The starting design is a 67-residue minibinder modelled against the MAM domain of human MAM and LDL-receptor class A domain-containing protein 1. All structures and binding outcomes here are computed predictions, not measurements.

Target sequence: EVCSFEKRSLCKWYQPIPVHLLQDSNTFRWGLGNGISIHHGEENHRPSVDHTQNTTDGWYLYADSSNGKFGDTADILTPIISLTGPKCTLVFWTHMNGATVGSLQVLIKKDNVTSKLWAQTGQQGAQWKRAEVFLGIRSHTQIVFRAKRGISYIGDVAVDDISFQDCSP

Starting binder: QRRRPTPNEHFAEDFDFFIARRAELRRDGGALASDLEEVEARMRALLRVFSDADEGLLRKYERAHAQ

Modelled complex:
């Protein structure tokens, strides 16, 4: 099953933003974007099209570096996953372009303990890249996508087509 | 309701963050030399990224970095 963000939907993922920051448009956070809203120049650091499986004008998730400061993080999480099977693998597509694009991490969270499974930092080129993260058997666990803001506003981390492969227990 | 920052305003905000962090590290008796070096490297990287900026703004921040 794939989350493609196409209905302006986060599927079952959610972004926990502290209450006092909900109205603050300058908070570094994940948001939904597409190629139609991109202006040339600085905003061209986001993808102009969604991932290569292309619906024209498709939506994707991005962390807007125009907001926040160096080191700010933005998290999007699954609900608690009760149990996954031994071949469970997370598959997603990333776009990380721009001179100061920050980092993207995949974390697991269980019992208030967070562990890093995968990370990618800095410029990866102006194209969507496929990533796989092996999960295996997990119980009572959340998956977290964490963006970390780089040293400047230049470069947004973007993600599309998040899927869980072979995850039935 | 903040207005969308211009590129010059974005640069200034990001650079001011590092100026403040450098000042904090200089006051902190327990700060590591490597922490200060890292901040200064990031300030240099910002100057390279913004090298085509308004000349007056760039001079201001080159001087601030040199302090």
């Amino acid at each position: 099953e794939v989350c493609s963000f196409e209905k302006r939907s986060l599927c079952k993922w959610y972004q926990p933003i502290p209450v006092h920051l909900l109205q603050d448009s300058n908070t570094f956070r994940w948001g939904l974007g597409n190629g139609i809203s991109i202006h040339h120049g600085e905003e061209n650091h986001r993808p102009s099209v969604d991932h290569t499986q292309n619906t024209t004008d498709g939506w994707y998730l991005y962390a807007d570096s125009s907001n926040g400061k160096f080191g700010d993080t933005a998290d999007i999480l699954t609900p608690i996953i009760s149990l996954t099977g031994p071949k469970c693998t997370l598959v997603f597509w990333t776009h990380m372009n721009g001179a100061t694009v920050g980092s993207l991490q995949v974390l697991i969270k269980k019992d208030n303990v967070t562990s890093k499974l995968w990370a990618q930092t800095g410029q990866q080129g102006a194209q969507w890249k496929r990533a796989e993260v092996f999960l295996g058997i997990r119980s009572h666990t959340q998956i977290v996508f964490r963006a970390k803001r780089g040293i400047s506003y230049i470069g947004d981390v973007a993600v599309d087509d998040i899927s869980f492969q072979d995850c039935s227990p | 309701q903040r207005r969308r920052p211009t590129p010059n305003e974005h640069f200034a905000e990001d650079f001011d963050f590092f100026i403040a962090r450098r000042a904090e590290l200089r006051r902190d008796g327990g700060a590591l030399a490597s922490d200060l070096e890292e901040v200064e490297a990031r300030m240099r990287a910002l100057l390279r990224v913004f090298s085509d900026a308004d000349e007056g703004l760039l001079r201001k921040y080159e001087r601030a970095h040199a302090q």

The binder lays two helices across a surface made mostly of loops. On helix 1, His10 rests against target Ser66 and Tyr153, while Glu13 and Asp14 form salt bridges with target Lys69 and Arg149, respectively. Phe17 and Phe18 join Arg42 and Leu46 of helix 2 around a hydrophobic patch, target Phe70 and Ile151. This design is the first baseline, and a mutant replaces the baseline only if it is predicted to bind better.

## N8D+Y61F

Binder Asn8 in helix 1 and Tyr61 in helix 3 have no stable contact with the target. With N8D+Y61F, predicted binding holds steady versus the baseline. The new side chains also stay clear of the target, which probably explains why the added charge and lost hydroxyl matter little.

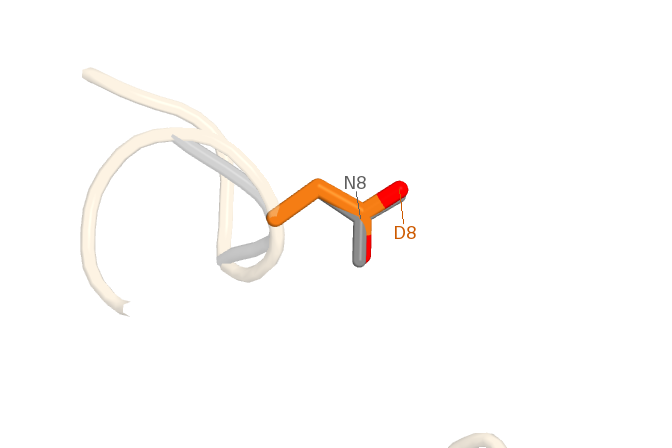
N8D, with no target residue near enough to draw; close-ups show old side chains in gray, new ones in orange and target residues in blue. Only one of the repeated predictions is pictured each time, with dashes for its possible hydrogen bonds; the text follows the consensus of the predictions, so the two can differ.

## P7V+H10V

In helix 1, Pro7 grazes target Tyr153, and His10 lies against target Ser66 and Tyr153. When both become valine, affinity is expected to fall sharply. No reliable binding pose emerges. Valine may be too short to replace the histidine ring, though the two substitutions cannot be judged separately.

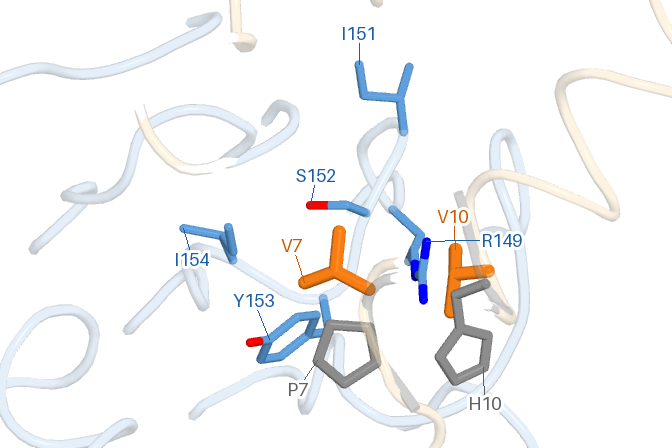
P7V+H10V, with the old binder overlaid on the new pose near target Arg149 and Ile151 to Ile154.

## P7I+L46Q

Binder Pro7 sits at the edge of target Tyr153, while binder Leu46 covers target Ile151 and Ser152. The predicted effect of P7I+L46Q on binding is a large reduction. The binder's placement becomes uncertain, plausibly because a polar amide is a poor partner for an isoleucine, although losing the proline could contribute.

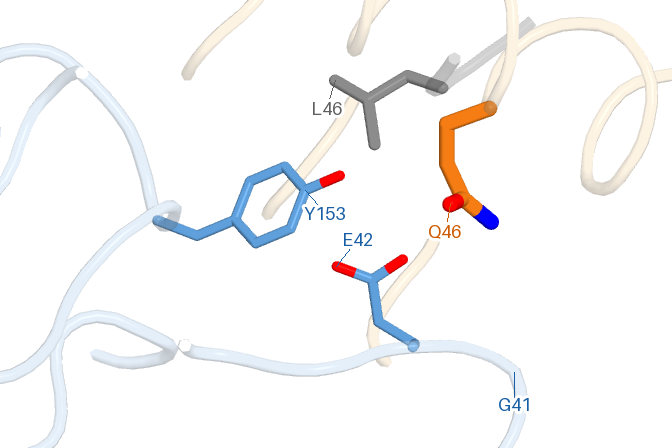
L46Q, with the old binder overlaid on the new pose near target Gly41, Glu42 and Tyr153.

## R2Q+F17E+L46W

Arg2, in the binder's N-terminal loop, hydrogen-bonds to target Asn26. Binder Phe17 lies on target Lys69 and Phe70, and Leu46 on target Ile151 and Ser152. With all three replaced, modelled binding deteriorates severely, leaving no dependable pose. A carboxylate beside the hydrophobic patch and an oversized tryptophan are both plausible causes.

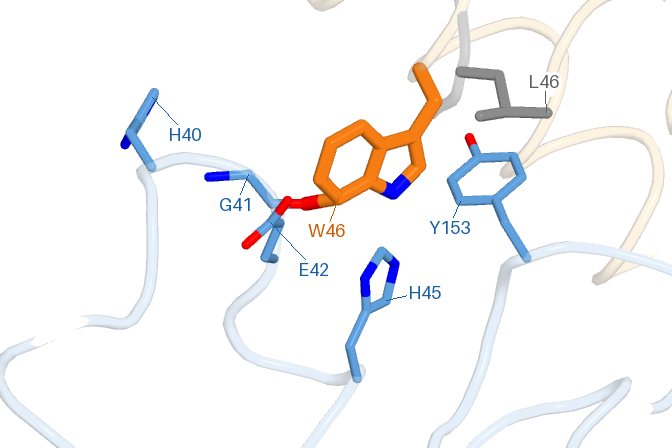
L46W, with the old binder overlaid on the new pose near target His40, Glu42, His45 and Tyr153.

## P7R+D14E+F15M

Binder Asp14 pairs with target Arg149, touches target Ser152 and hydrogen-bonds to the backbone of target Tyr153. In the same helix, Pro7 only brushes that tyrosine, and Phe15 has no regular partner. With these substitutions, affinity is predicted to drop steeply, and the pose is unresolved. Glutamate keeps the charge, but its extra methylene may misalign the carboxylate; the mutant does not isolate that effect.

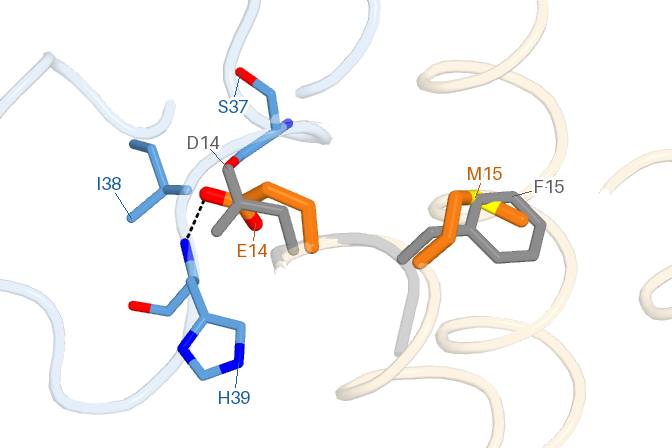
D14E+F15M, with the old binder overlaid on the new pose near target Ser37, Ile38 and His39.

## R4Y+V49I

Arg4 in the binder's loop lightly contacts target His39, and Val49 in helix 2 sits on target Ala99 and Thr100. The computed effect of R4Y+V49I, judged against the baseline, is a large reduction in binding. Without a trustworthy pose, contacts cannot show whether lost charge or added bulk is responsible.

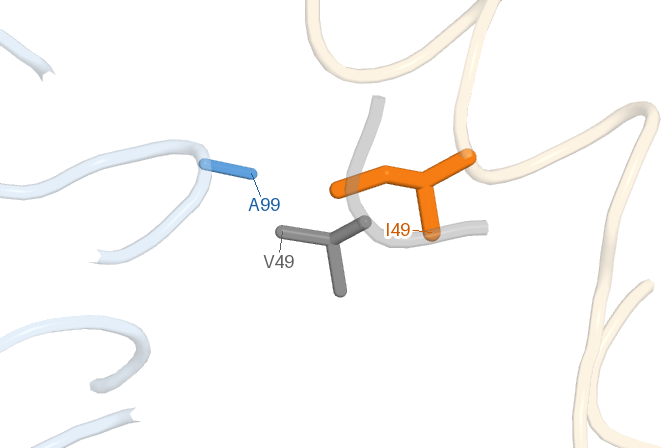
V49I, with the old binder overlaid on the new pose near target Ala99.

## P5K+V49I

Binder Val49, on target Ala99 and Thr100, again becomes isoleucine, this time alongside a substitution at Pro5, a loop residue with no lasting target contact. Predicted binding improves over the baseline.

Binder Lys5 hydrogen-bonds to target Asn26, while Ile49 only skims target Thr100 and Ile154. The long, flexible lysine may supply the gain by reaching a polar partner. Since isoleucine is tolerated here, R4Y becomes the likelier cause of the previous loss. P5K+V49I is carried forward.

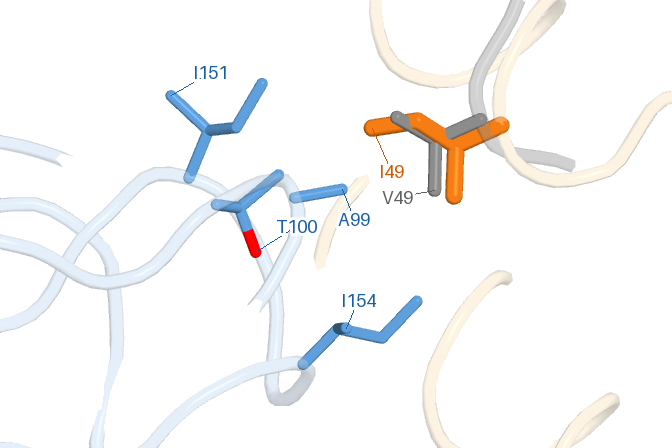
V49I beside target Ala99, Thr100, Ile151 and Ile154.

## Q1I+L46V

Binder Gln1 has no steady partner, and Leu46 rests on target Ile151. With Q1I+L46V, affinity is expected to decrease. Binder Ile1 stays free, Val46 still reaches target Ile151, and binder Arg2 gains contacts with target Ser25 and Asn26. The contacts do not explain the loss, though the shorter, beta-branched valine may fit less snugly and suit the helix less well.

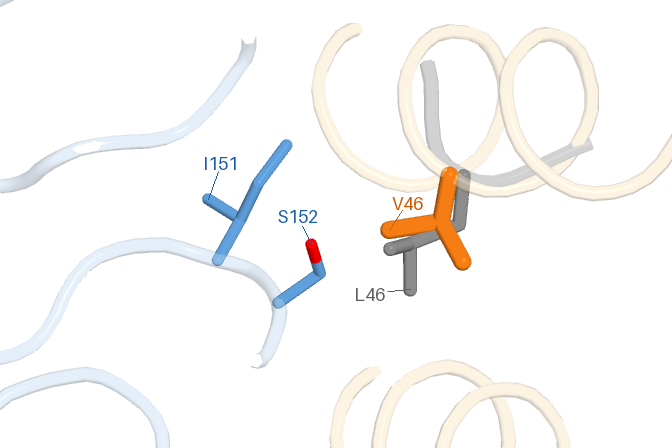
L46V beside target Ile151 and Ser152.

## H10Q+F17H+F18M

These helix 1 rings all meet the target: His10 at Ser66 and Tyr153, Phe17 at Lys69 and Phe70, and Phe18 at Phe70 and Ile151. The modelled effect of replacing them is a large reduction in binding.

Binder Gln10 keeps its partners and adds a hydrogen bond to the backbone of target Ser66. However, His17 loses target Phe70, and Met18 loses target Ile151. Thinner coverage of the hydrophobic patch probably outweighs the new polar contacts, which include a salt bridge from binder Arg4 to target Asp64.

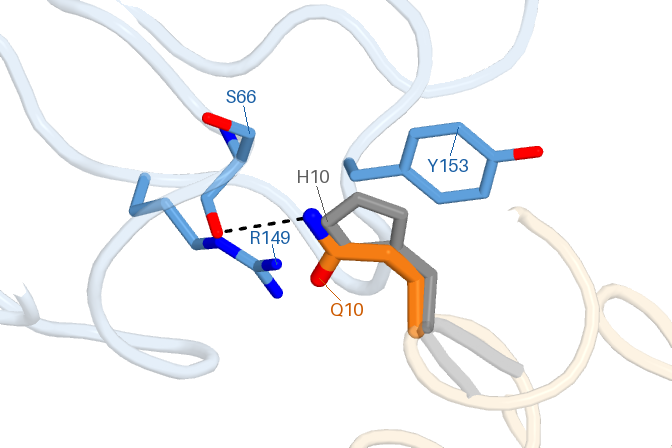
H10Q beside target Ser66, Arg149 and Tyr153.

## R42L+L46Y

In helix 2, Arg42 lies across target Phe70 and Ile151, and Leu46 shares that isoleucine. With R42L+L46Y, predicted binding deteriorates greatly. Binder Leu42 reaches only target Phe70, while Tyr46 touches target Ile151 and Ser152. Helix 1 loses contacts too: Asp14 with target Ser152, Phe17 with target Phe70, and Phe18 with target Ile151. The altered side-chain sizes may tilt the binder off the patch.

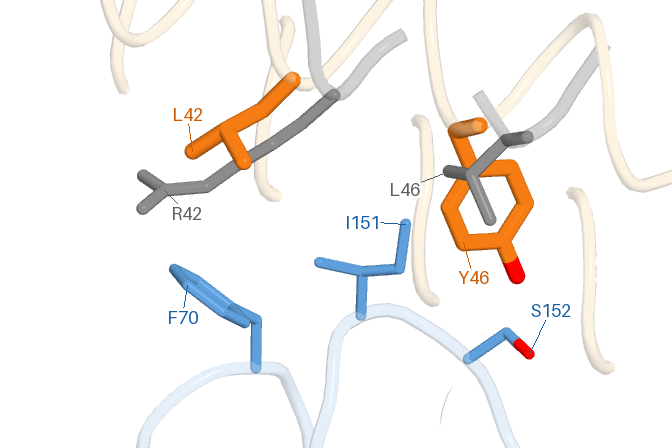
R42L+L46Y beside target Phe70, Ile151 and Ser152.

## D14H+F18K

Binder Asp14 engages target Arg149 and Ser152, and Phe18 spans target Phe70 and Ile151. With D14H+F18K, affinity is predicted to decrease sharply. No convincing pose remains, probably because the pair removes the arginine's acidic partner and brings a charge to a nonpolar surface.

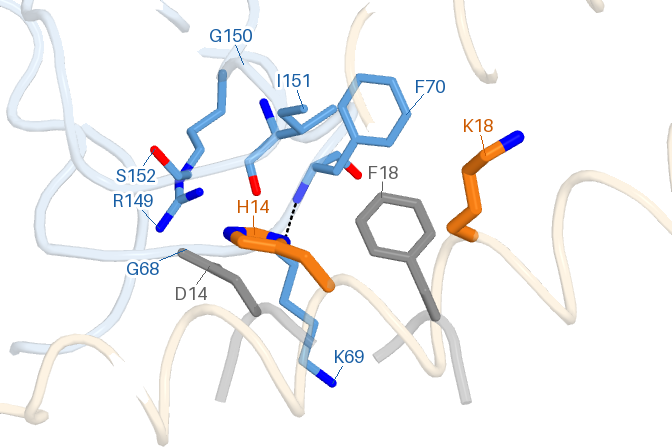
D14H+F18K near target Lys69, Phe70, Arg149 and Ile151.

## D16E+E37R

Neither Asp16 in helix 1 nor Glu37 in helix 2 consistently touches the target. The predicted effect of D16E+E37R on binding is neutral. Both replacements remain outside the interface, and new hydrogen bonds from binder Arg2 and Arg4 to target Asn26 and Ser66 bring no evident benefit. The baseline is unchanged.

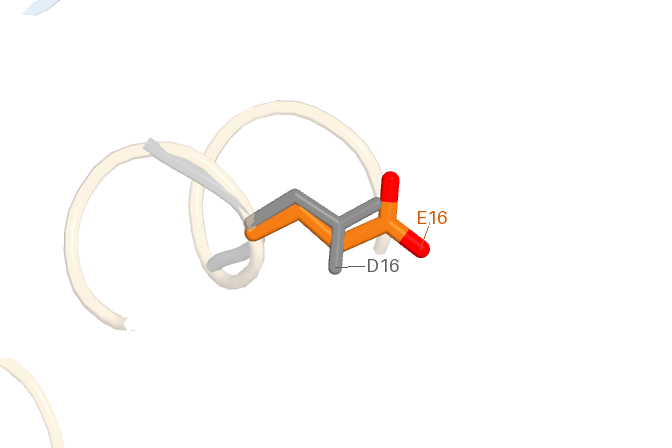
D16E, with no target residue near enough to draw.

## R21K+E62R

Arg21 in helix 1 and Glu62 in helix 3 likewise lack stable target contacts. With R21K+E62R, computed binding improves greatly over the baseline. Neither new residue engages the target, and binder Asp14 loses its packing against target Ser152, so the contacts offer no explanation. An effect on overall charge or the binder's fold is possible. Both substitutions are carried forward.

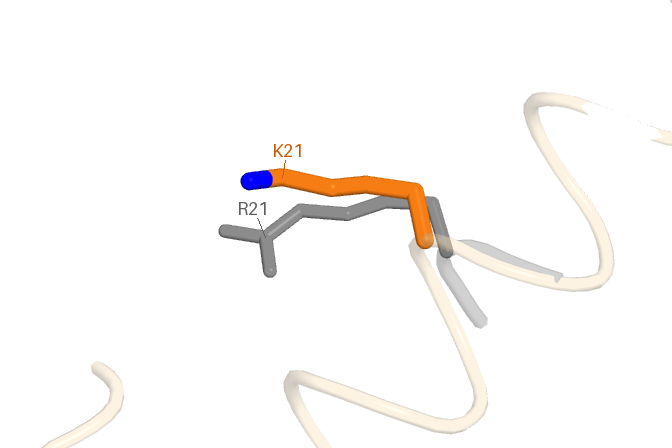
R21K, with no target residue near enough to draw.

## R4Y+D14E

In this baseline, binder Arg4 hydrogen-bonds to and leans on target His39 and forms a salt bridge with target Glu42. Binder Asp14 pairs with target Arg149. When both are replaced, affinity is expected to fall steeply. The complex cannot be modelled with confidence, as in the earlier mutants carrying either substitution, which suggests that these charge pairs matter.

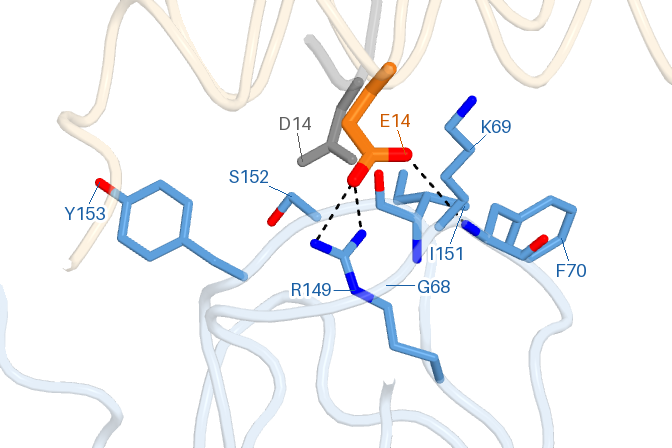
D14E near target Lys69, Phe70, Arg149, Ser152 and Tyr153.

## A45R+I49V

On helix 2, Ala45 just reaches target Ile151, and Ile49 brushes target Thr100, Ile151 and Ile154. The predicted effect of A45R+I49V on binding is a reduction. Binder Arg45 meets target Ile151 and hydrogen-bonds to the backbone of target Ala99, Val49 rests on target Thr100, and Gln1 picks up target Ser25 and Asn26. These added contacts leave the loss unexplained, though partly burying an arginine may be costly.

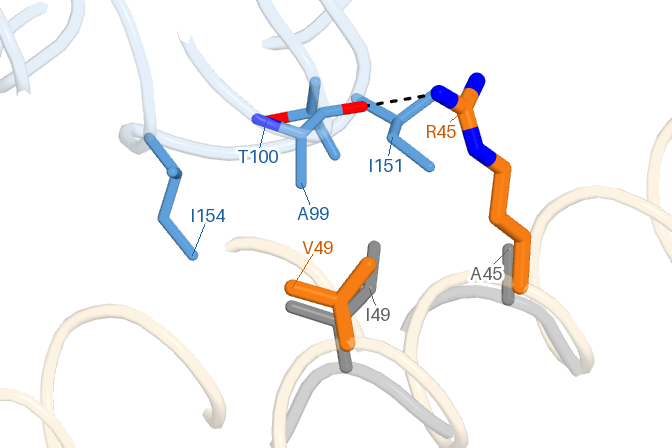
A45R+I49V beside target Ala99, Thr100, Ile151 and Ile154.

## P7R+F17Y+R44A

Binder Pro7 grazes target Tyr153, Phe17 covers target Lys69 and Phe70, and Arg44 in helix 2 has no steady target partner. With P7R+F17Y+R44A, predicted binding improves over the baseline.

Binder Arg7 forms a salt bridge with target Glu43, Tyr17 preserves the ring's contacts, and Asp14 regains target Ser152. The new charge pair is a plausible contributor, though no substitution is isolated. Its presence here also suggests that P7R alone did not cause the loss in P7R+D14E+F15M. All three substitutions are kept.

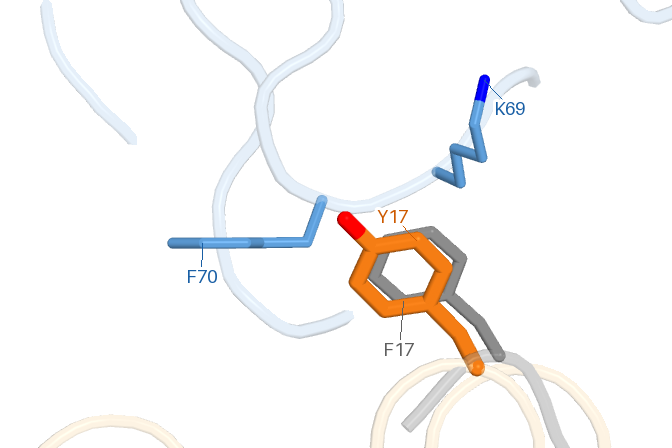
F17Y beside target Lys69 and Phe70.

## The resulting design

The best design overall carries P5K+P7R+F17Y+R21K+R44A+V49I+E62R. Its interface is modelled with confidence, and it is predicted to bind far better than the start.

Final binder: QRRRKTRNEHFAEDFDYFIAKRAELRRDGGALASDLEEVEARMAALLRIFSDADEGLLRKYRRAHAQ

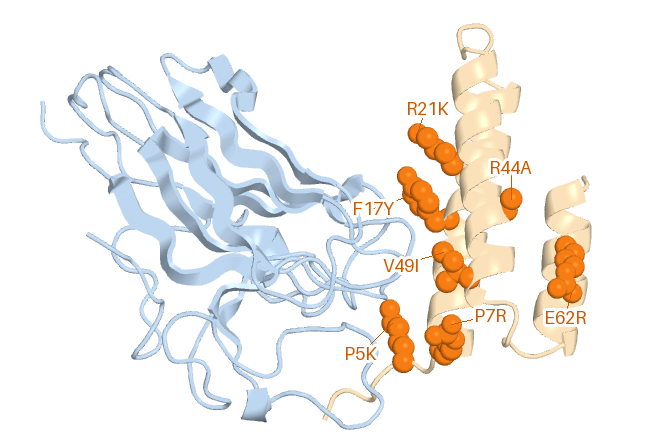
The final complex, with the target pale blue, the binder pale orange and side chains that differ from the start as orange spheres.

## What the target wants

The predictions favor close coverage of target Phe70 and Ile151: a phenylalanine or tyrosine at binder position 17, phenylalanine at 18, a long arginine at 42 and leucine at 46. Beside this patch, they favor the binder's short Asp14 against target Arg149 and its His10 ring against target Ser66 and Tyr153. Binder Ile49 and Phe50 extend the packing to target Ala99 and Ser152 to Ile154. At the rim, basic side chains appear to suit target Glu42 and Glu43, which pair with binder Arg4 and Arg7.

The predictions disfavor charges at binder positions 17 and 18, a smaller, larger or polar replacement for Leu46, a longer or nonacidic residue at 14, and tyrosine at 4. These preferences are inferred from combined substitutions, and they suggest that extra peripheral hydrogen bonds do not make up for poorer packing on the central patch.